Design review: a minibinder against a Bacteroidales AraC effector-binding domain-containing protein

The target is an AraC effector-binding domain-containing protein from Bacteroidales, possibly a single domain of it: MKINSTEIKNLEQIKTIAISHTGDYSGIGNVFEKLAAWAGANNLWEASPKMAGVYHDDPMNTPVEKLRSEACLEDLSGIEPENGMKRYTISGGKYYVMQVEVTMGEYDEAWKKVYVDINEKGYECDSRDHYELYLSCAGDVQDPNAPWVVELRIPLK

The starting binder has 70 residues: MKKLTKKQIEQADQALFLYLKFNPEAGKAVLKDLPDKEVKEELYELYFENQKKGKTFSETIEEFKKRRKQ

Computed backbone of the complex, before any changes:
């Protein structure tokens, strides 16, 4: 994986339409797909909204069946959520932001790296949302080794 | 045959990426079938047809596989 930058930023809130997921975090893909299909049916992709994954629980301290996450689509239109969806605002404020280029197998390494970084630098995490923001593909998406540009956004006190 | 716009290709690439990210074993099979540019374009055209119907990329992949087995 490649670390493009690390910095502390004061970020704006992100208003989203979200679907909650309970269970193993690998299962959030199903709800991302439902959300993306809904966005397509409502012509929301024209505005180029971003998607984010919010992860509420530490897998080391929570039974897998109780892990909570949100698949989030940036709400640029104010559209009413459909049944099974909700309005969800990702809080703004102070964040440690690590922009990485990661392949499919490197996400665990990236998350471990950002928390190691925060600990080594003496920062303290806040209780707000820890999230992964998907920015762009840095190559041919058909290649399983094509990296994606993502931001790991960790709230700081 | 309508050509997909650059923006449509980028959106479909994102949908394929998310599918592969969360379905790695199924994704390996899909990647074996997609090296041909014309095959990829057929999949993406089906994706945009199905998007109007609210179908997921996973549903589109399954439909695509069925069509190609005939």
């Amino acid at each position: 994986m490649k670390i493009n930058s690390t910095e502390i930023k004061n970020l704006e809130q992100i208003k989203t339409i979200a679907i909650s997921h309970t269970g193993d975090y690998s299962g959030i893909g199903n709800v991302f797909e439902k959300l993306a299909a809904w966005a397509g049916a409502n012509n929301l992709w024209e505005a180029s909204p971003k998607m984010a994954g919010v992860y509420h629980d530490d897998p080391m301290n929570t039974p897998v069946e109780k892990l909570r996450s949100e698949a989030c689509l940036e709400d640029l239109s104010g559209i009413e959520p459909e049944n099974g969806m909700k309005r969800y605002t990702i809080s703004g404020g102070k964040y440690y932001v690590m922009q990485v280029e990661v392949t499919m197998g490197e996400y665990d390494e990236a998350w471990k790296k950002v928390y190691v970084d925060i600990n080594e630098k003496g920062y303290e995490c806040d209780s707000r949302d820890h999230y992964e923001l998907y920015l762009s593909c840095a190559g041919d998406v058909q290649d399983p080794n094509a990296p994606w540009v993502v931001e790991l956004r960790i709230p700081l006190k | 045959m309508k050509k997909l716009t650059k923006k449509q290709i980028e959106q479909a690439d994102q949908a394929l990426f998310l599918y592969l990210k969360f379905n790695p074993e199924a994704g390996k099979a899909v990647l074996k079938d997609l090296p041909d540019k014309e095959v990829k374009e057929e999949l993406y055209e089906l994706y945009f047809e199905n998007q109007k119907k609210g179908k997921t990329f996973s549903e589109t992949i399954e439909e695509f596989k069925k069509r190609r087995k005939q």

The site combines target helices bearing F32, W45 and Y107, strands bearing E132, Y134 and W148, and loops at M104 and from V141 to P144. The binder's first helix supplies most of the starting contacts, while later residues reach the target's V141 loop, G40 and E33. All structures and outcomes here are computed predictions, and experiments could show something different. Every substitution is in the binder and is made on the best design so far.

1. The model suggests that D to L at position 13 leaves affinity lower than that of the starting design. The binder's D13, on the first helix, rests against target V141. Leucine might seem a natural partner for valine, but the variant cannot be placed reliably on the target, so contacts do not explain the loss. D13 stays.

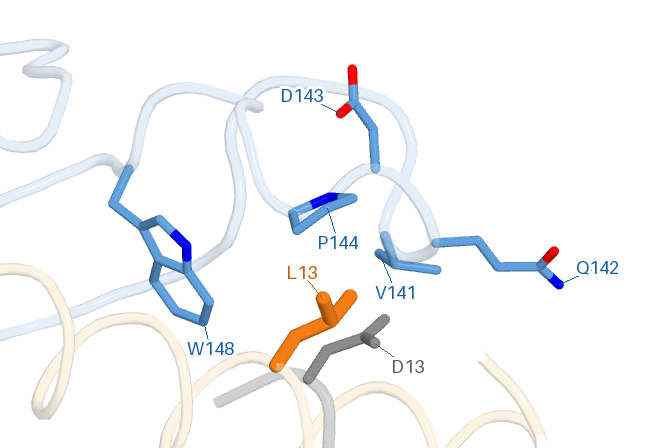
D to L at position 13 near target V141, Q142 and W148, with the old side chain gray, the new one orange and target residues blue. Only one of the repeated predictions is pictured each time, with dashes for its possible hydrogen bonds; the discussion ignores those that don't recur across predictions.

2. With Q to H at position 14, predicted binding appears diminished. The binder's Q14 lies against target W148, and the histidine variant has no dependable bound structure. A rigid polar ring may fit this space less easily than a flexible chain. Q14 is retained.

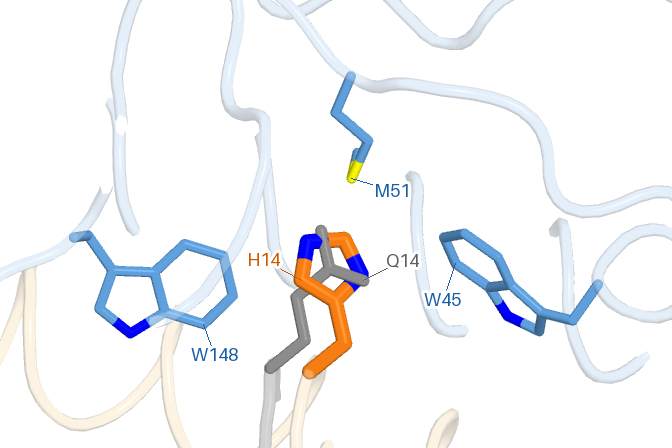
Q to H at position 14, with target W45, M51 and W148.

3. Under F to I at position 17 and L to V at position 34, computed affinity hardly moves. Binder residue 17 keeps target W148 and trades M104 for S136. Binder residue 34 loses its backbone hydrogen bond to target Q142 and only grazes V141. The binder's L31 and K40 also leave Q142, while its F22 gains target S26. These gains and losses may cancel, and neither substitution is kept.

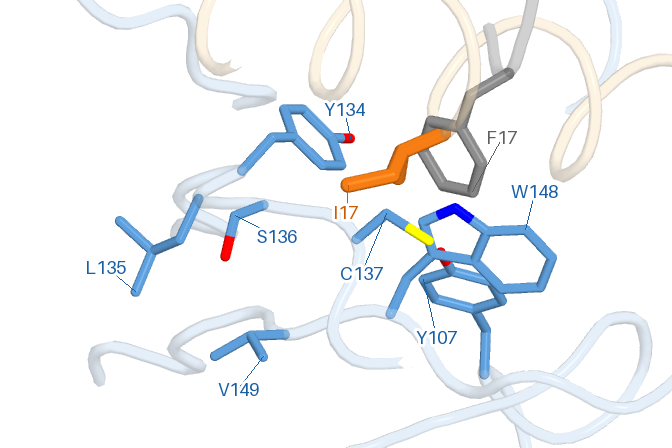
F to I at position 17, with target Y134, S136 and W148 among its neighbors.

4. The model says that F to L at position 17 with F to I at position 22 weakens the interface. The binder's F17 meets target M104 and W148, and its F22 covers target I28, G29 and F32. Smaller aliphatic groups may underfill these surfaces, but the variant's placement is uncertain and the two effects cannot be separated. Both phenylalanines remain.

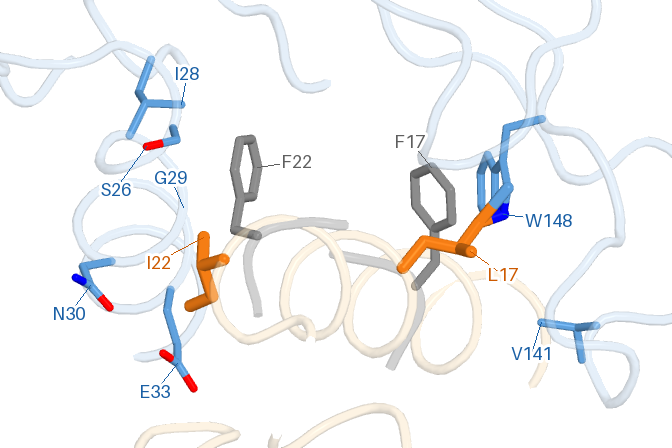
F to L at position 17 and F to I at position 22, near target I28, G29 and W148.

5. The design with Q to Y at position 51 is predicted to associate less readily than the best design so far. The binder's Q51, on the third helix, sits against target G40. Glycine lets a neighbor approach the helix backbone closely, and tyrosine may be too bulky there, though no trustworthy complex is available to confirm this. The substitution is dropped.

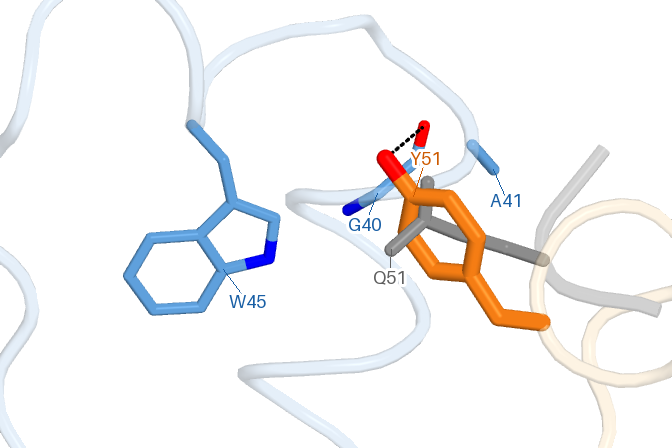
Q to Y at position 51, with target G40, A41 and W45.

6. For F to A at position 17, K to Q at position 21 and L to R at position 31, predicted affinity is down. Alanine removes the ring lying on target M104 and W148. Glutamine removes the charge that pairs with target E132 beside Y107, and arginine puts a charge where leucine meets target Q142 and P144. Any of these could hurt, and the model finds no convincing arrangement for the variant. None is kept.

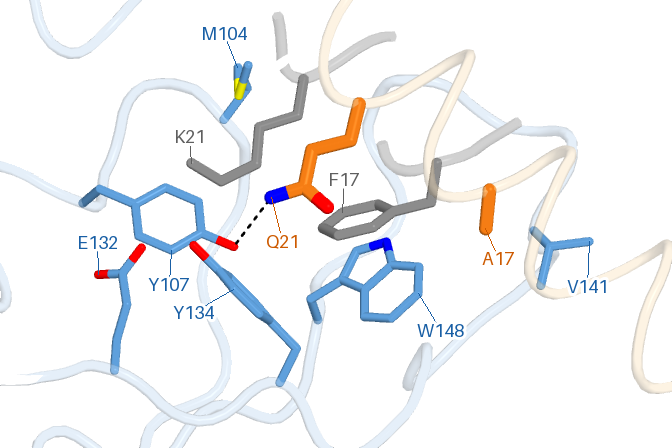
F to A at position 17 and K to Q at position 21, near target Y107, E132 and W148.

7. The model suggests that P to K at position 24, L to I at position 31 and Q to E at position 51 leave affinity lower than before. The binder's P24 has no lasting target contact at this stage, its L31 touches target Q142 and P144, and its Q51 touches target G40. With no reliable structure for the new complex, the cause stays open. The starting design remains the best so far.

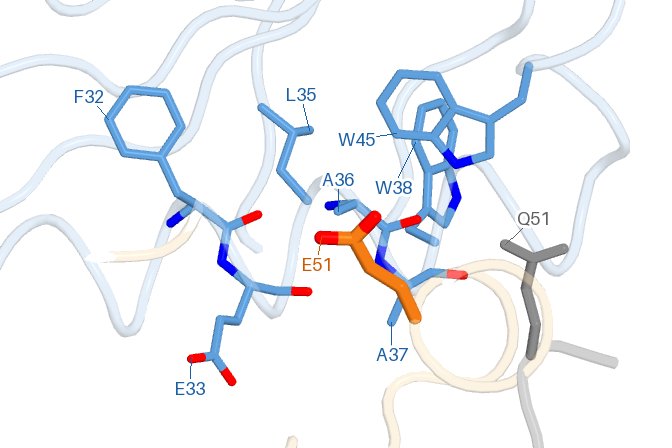
Q to E at position 51, with the variant laid onto the earlier design's pose near target A36, A37 and W45.

8. With F to M at position 17, predicted binding appears greatly enhanced. The side chain keeps target W148 and exchanges target M104 for Y134. Methionine is flexible and its polarizable sulfur suits aromatic faces, so it plausibly fits against these two strand residues better than a rigid ring does. Isoleucine, tried alongside another substitution in design 3, does not make the Y134 contact. M17 is carried forward.

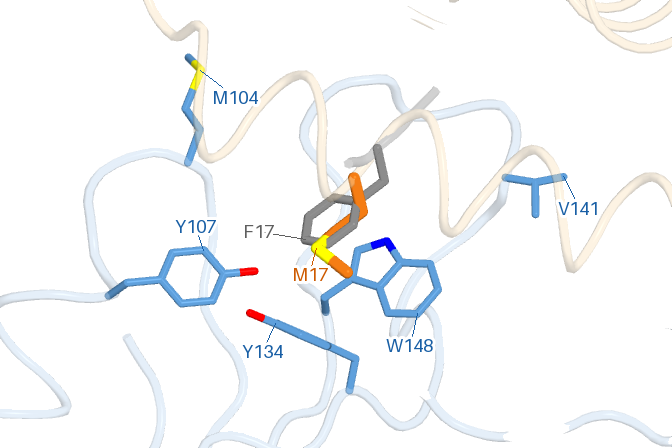
F to M at position 17, near target M104, Y134 and W148.

9. Under L to F at position 31, Q to E at position 51 and F to V at position 57, computed affinity moves downward. Binder residue 31 gives up target P144 and only brushes V141 and Q142. The binder's E51 keeps target G40 and adds W45, while its residue 57 stays at the fringe of target E33. The lost packing against proline is a plausible cause, though it is not isolated. All three are discarded.

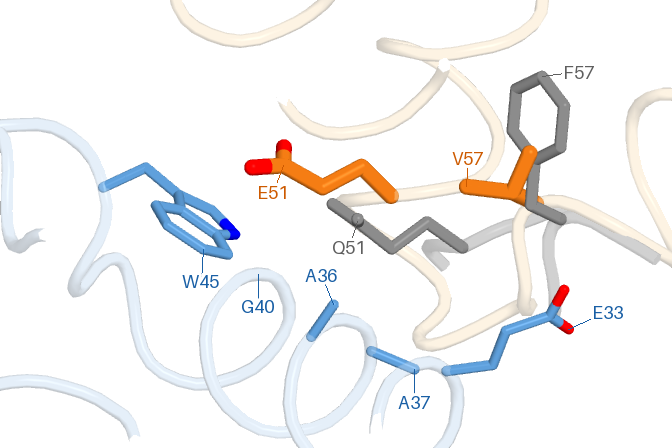
Q to E at position 51 and F to V at position 57, near target E33, G40 and W45.

10. The model says that L to F at position 20 weakens the interface. Either side chain reaches target M104 from the first helix, and the binder's K28 gains a contact with that methionine too. The contacts therefore do not account for the decline, although the larger ring may be harder to accommodate. L20 stays.

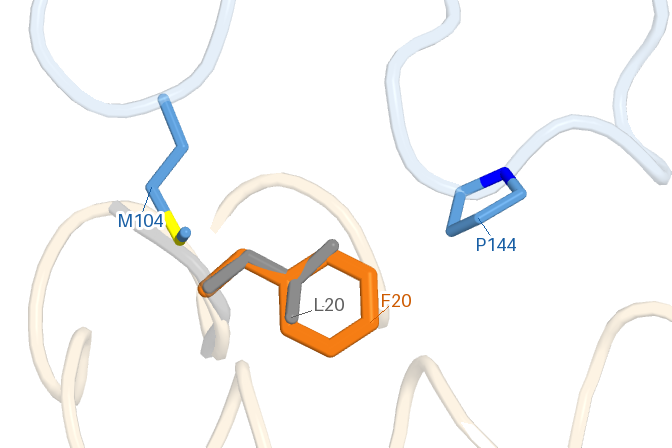
L to F at position 20, with target M104 and P144.

11. The design with K to P at position 37 is expected to bind less readily than the best design so far. The binder's K37, on the third helix, leans on target Q142, whereas proline holds no persistent contact. Losing the long side chain's reach to this loop may be the cost in this setting. K37 is retained.

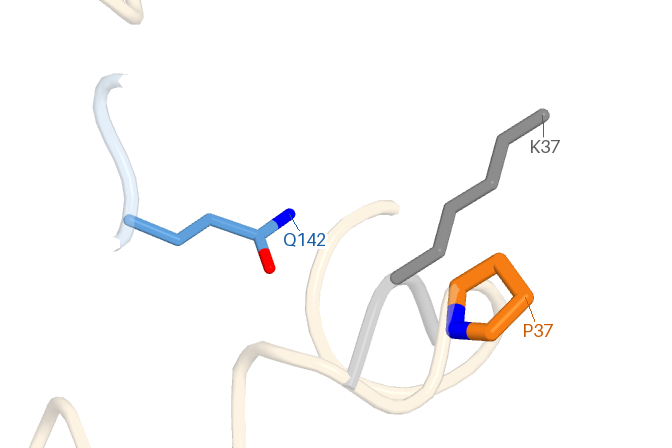
K to P at position 37, with target Q142.

12. For K to R at position 21, predicted affinity is up. Both residues lie against target Y107 and form a salt bridge with target E132, and the lysine's hydrogen bond to target Y134 is lost. The gain thus comes without a new partner. Arginine's flat guanidinium group may pair better with the carboxylate while resting against the tyrosine ring. R21 is carried forward with M17.

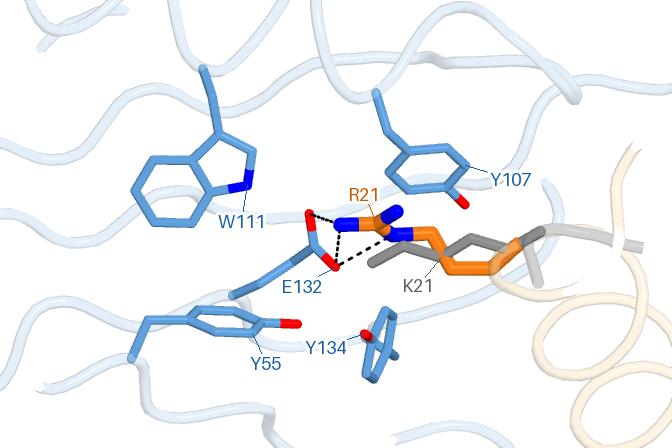
K to R at position 21, near target Y107, E132 and Y134.

13. The model suggests that Q to E at position 11 and K to F at position 40 leave affinity higher than before. The binder's E11 stays against target W45 and adds a hydrogen bond, as suits a carboxylate near an indole NH. Its F40 keeps target Q142 but lacks the lysine's hydrogen bond to the V141 backbone. Elsewhere, binder Q14 shifts from target W148 to W45, binder L31 and Q51 gain target Q142 and A37 respectively, and binder K7 loses its bond to the target's E46 backbone. Neither substitution can take sole credit, and both are kept.

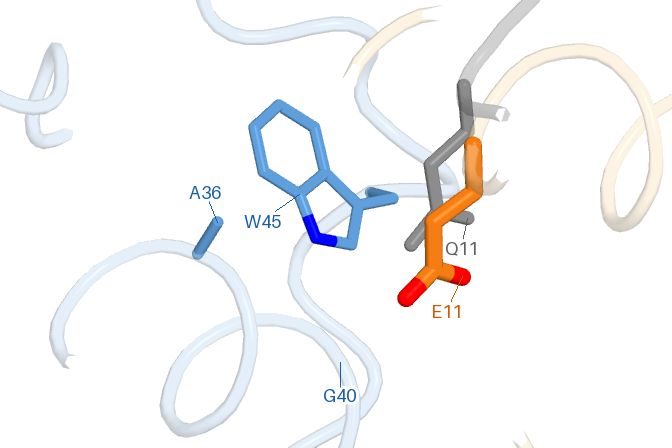
Q to E at position 11, with target A36, G40 and W45.

14. With Q to M at position 14, predicted binding appears essentially unaffected. Glutamine here touches target W45, while methionine also reaches target Y134 and W148. The wider contact looks chemically suitable but brings no clear benefit, a reminder that touching more residues need not improve a design. The best design so far is unchanged.

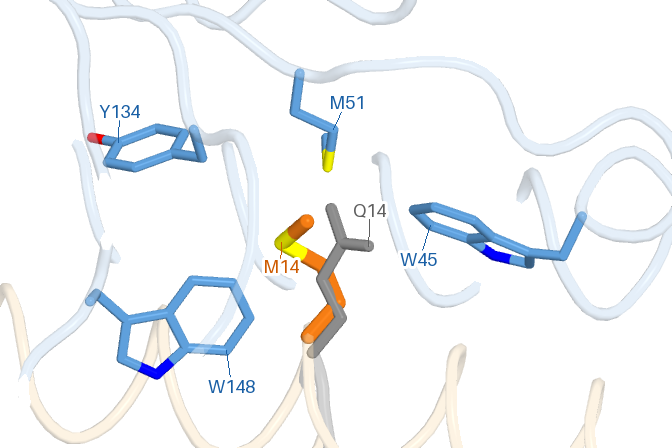
Q to M at position 14, with target W45, M51, Y134 and W148.

15. Under L to T at position 20 and K to P at position 37, computed affinity stays about level. Threonine still meets target M104. Proline gives up a salt bridge that the binder's K37 now makes with target D140 and only skims target Q142, while binder K7 regains its bond to the target's E46 backbone. Proline alone is unfavorable in design 11, so either threonine or the intervening substitutions may offset it. The pair is not adopted.

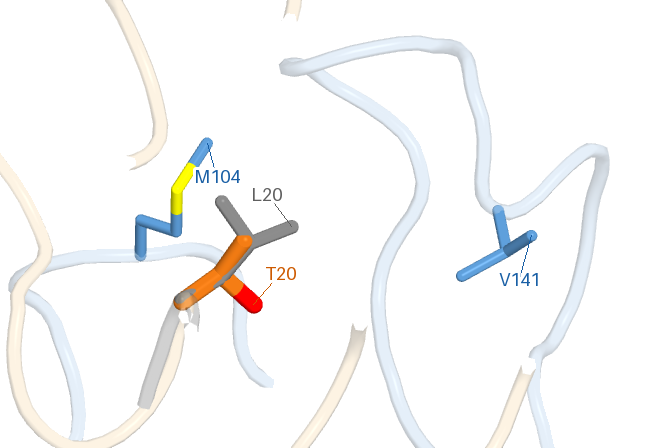
L to T at position 20, with target M104 and V141.

16. The model says that P to Q at position 35 leaves the interface about as strong as before. Neither residue in this binder loop engages the target consistently, which fits the neutral result. P35 stays.

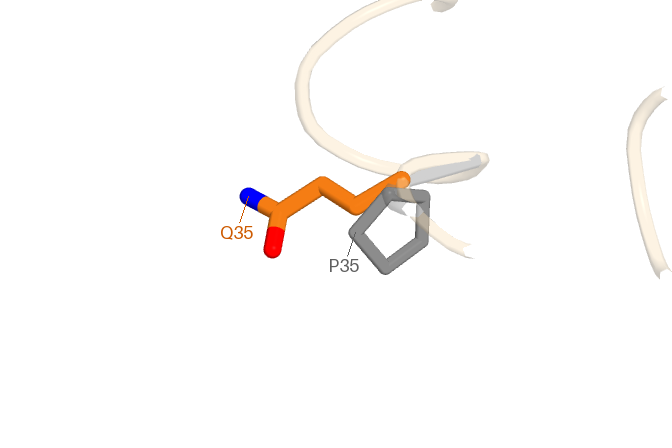
P to Q at position 35, with no target residue close enough to be drawn.

17. The design with Q to M at position 14, F to I at position 48 and Q to S at position 51 is predicted to associate more readily than the best design so far. The binder's M14 keeps target W45 and adds M51 and Y134. Binder residue 48 has no stable target contact in either form. Its S51 gives up glutamine's packing along target A37, G40 and A41, and bonds to A41 backbone to backbone. Binder E10 gains a hydrogen bond to target S48, and binder L16 and L18 gain target W148 and M51 respectively, while binder D13 leaves target V141 and binder T56 leaves target K34. Since M14 alone is neutral, the gain seems to need one or both of the smaller residues, perhaps to let the helices settle differently. All three are kept.

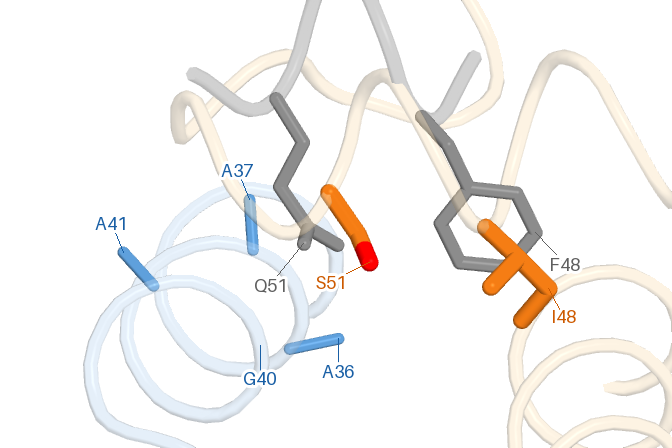
F to I at position 48 and Q to S at position 51, with target A36, A37, G40 and A41.

18. For L to Y at position 34, predicted affinity is roughly flat. Either residue in this binder loop makes only glancing contact with target Q142, so the ring seems to find nothing further to hold. The binder's L18 loses target M51 without an evident penalty. L34 is retained.

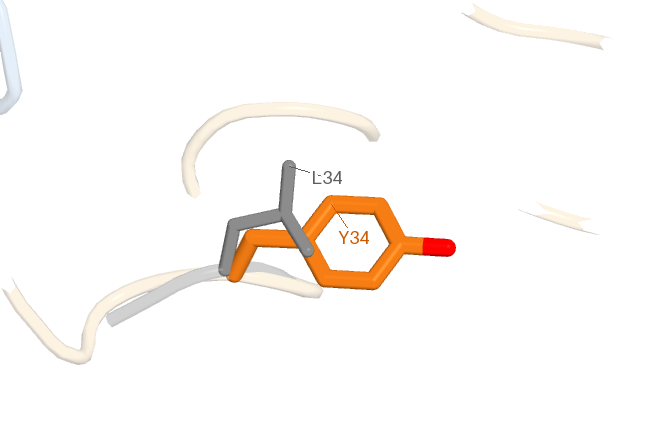
L to Y at position 34, with no target residue near enough to be shown.

Design 17 is the best overall: MKKLTKKQIEEADMALMLYLRFNPEAGKAVLKDLPDKEVFEELYELYIENSKKGKTFSETIEEFKKRRKQ

It carries E11, M14, M17, R21, F40, I48 and S51. It is predicted to bind far better than the starting design, and its interface is modelled with confidence.

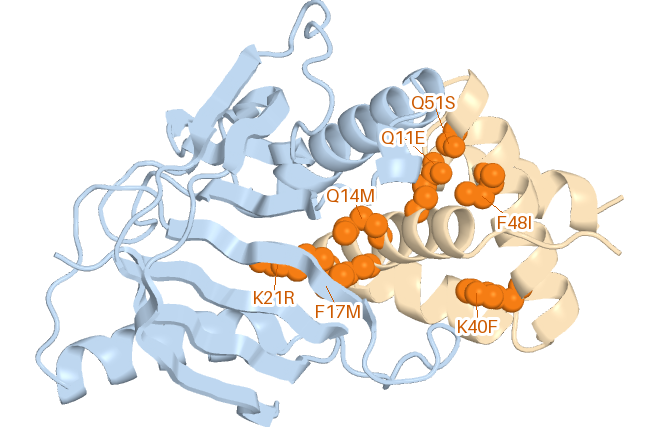
The whole final complex, with the target pale blue, the binder pale orange and side chains that differ from the start as orange spheres.

The predictions favor a binder whose first helix carries the interface, laying flexible nonpolar side chains against the target's aromatic residues. The clearest preferences are methionine at position 17, against target Y134 and W148, and arginine at position 21, against target Y107 and paired with E132. Favored as parts of combinations are a hydrogen-bond acceptor at 11 for target W45, phenylalanine at 40 beside target V141 and Q142, methionine at 14 against target W45, M51 and Y134, isoleucine at 48, and a small residue at 51 beside the target's A41 backbone.

The best predicted design also retains L20 on target M104, F22 on target I28, G29 and F32, L31 on target Q142 and P144, and S58 hydrogen-bonded to target E33. Of these, positions 22 and 31 are varied only in combinations, all unfavorable, and position 58 is untested. The predictions argue against introducing rings at binder positions 14, 20 and 51 or leucine at 13, and proline at 37 is neutral at best. The substitutions tried at binder loop positions 34 and 35 offer no predicted gain.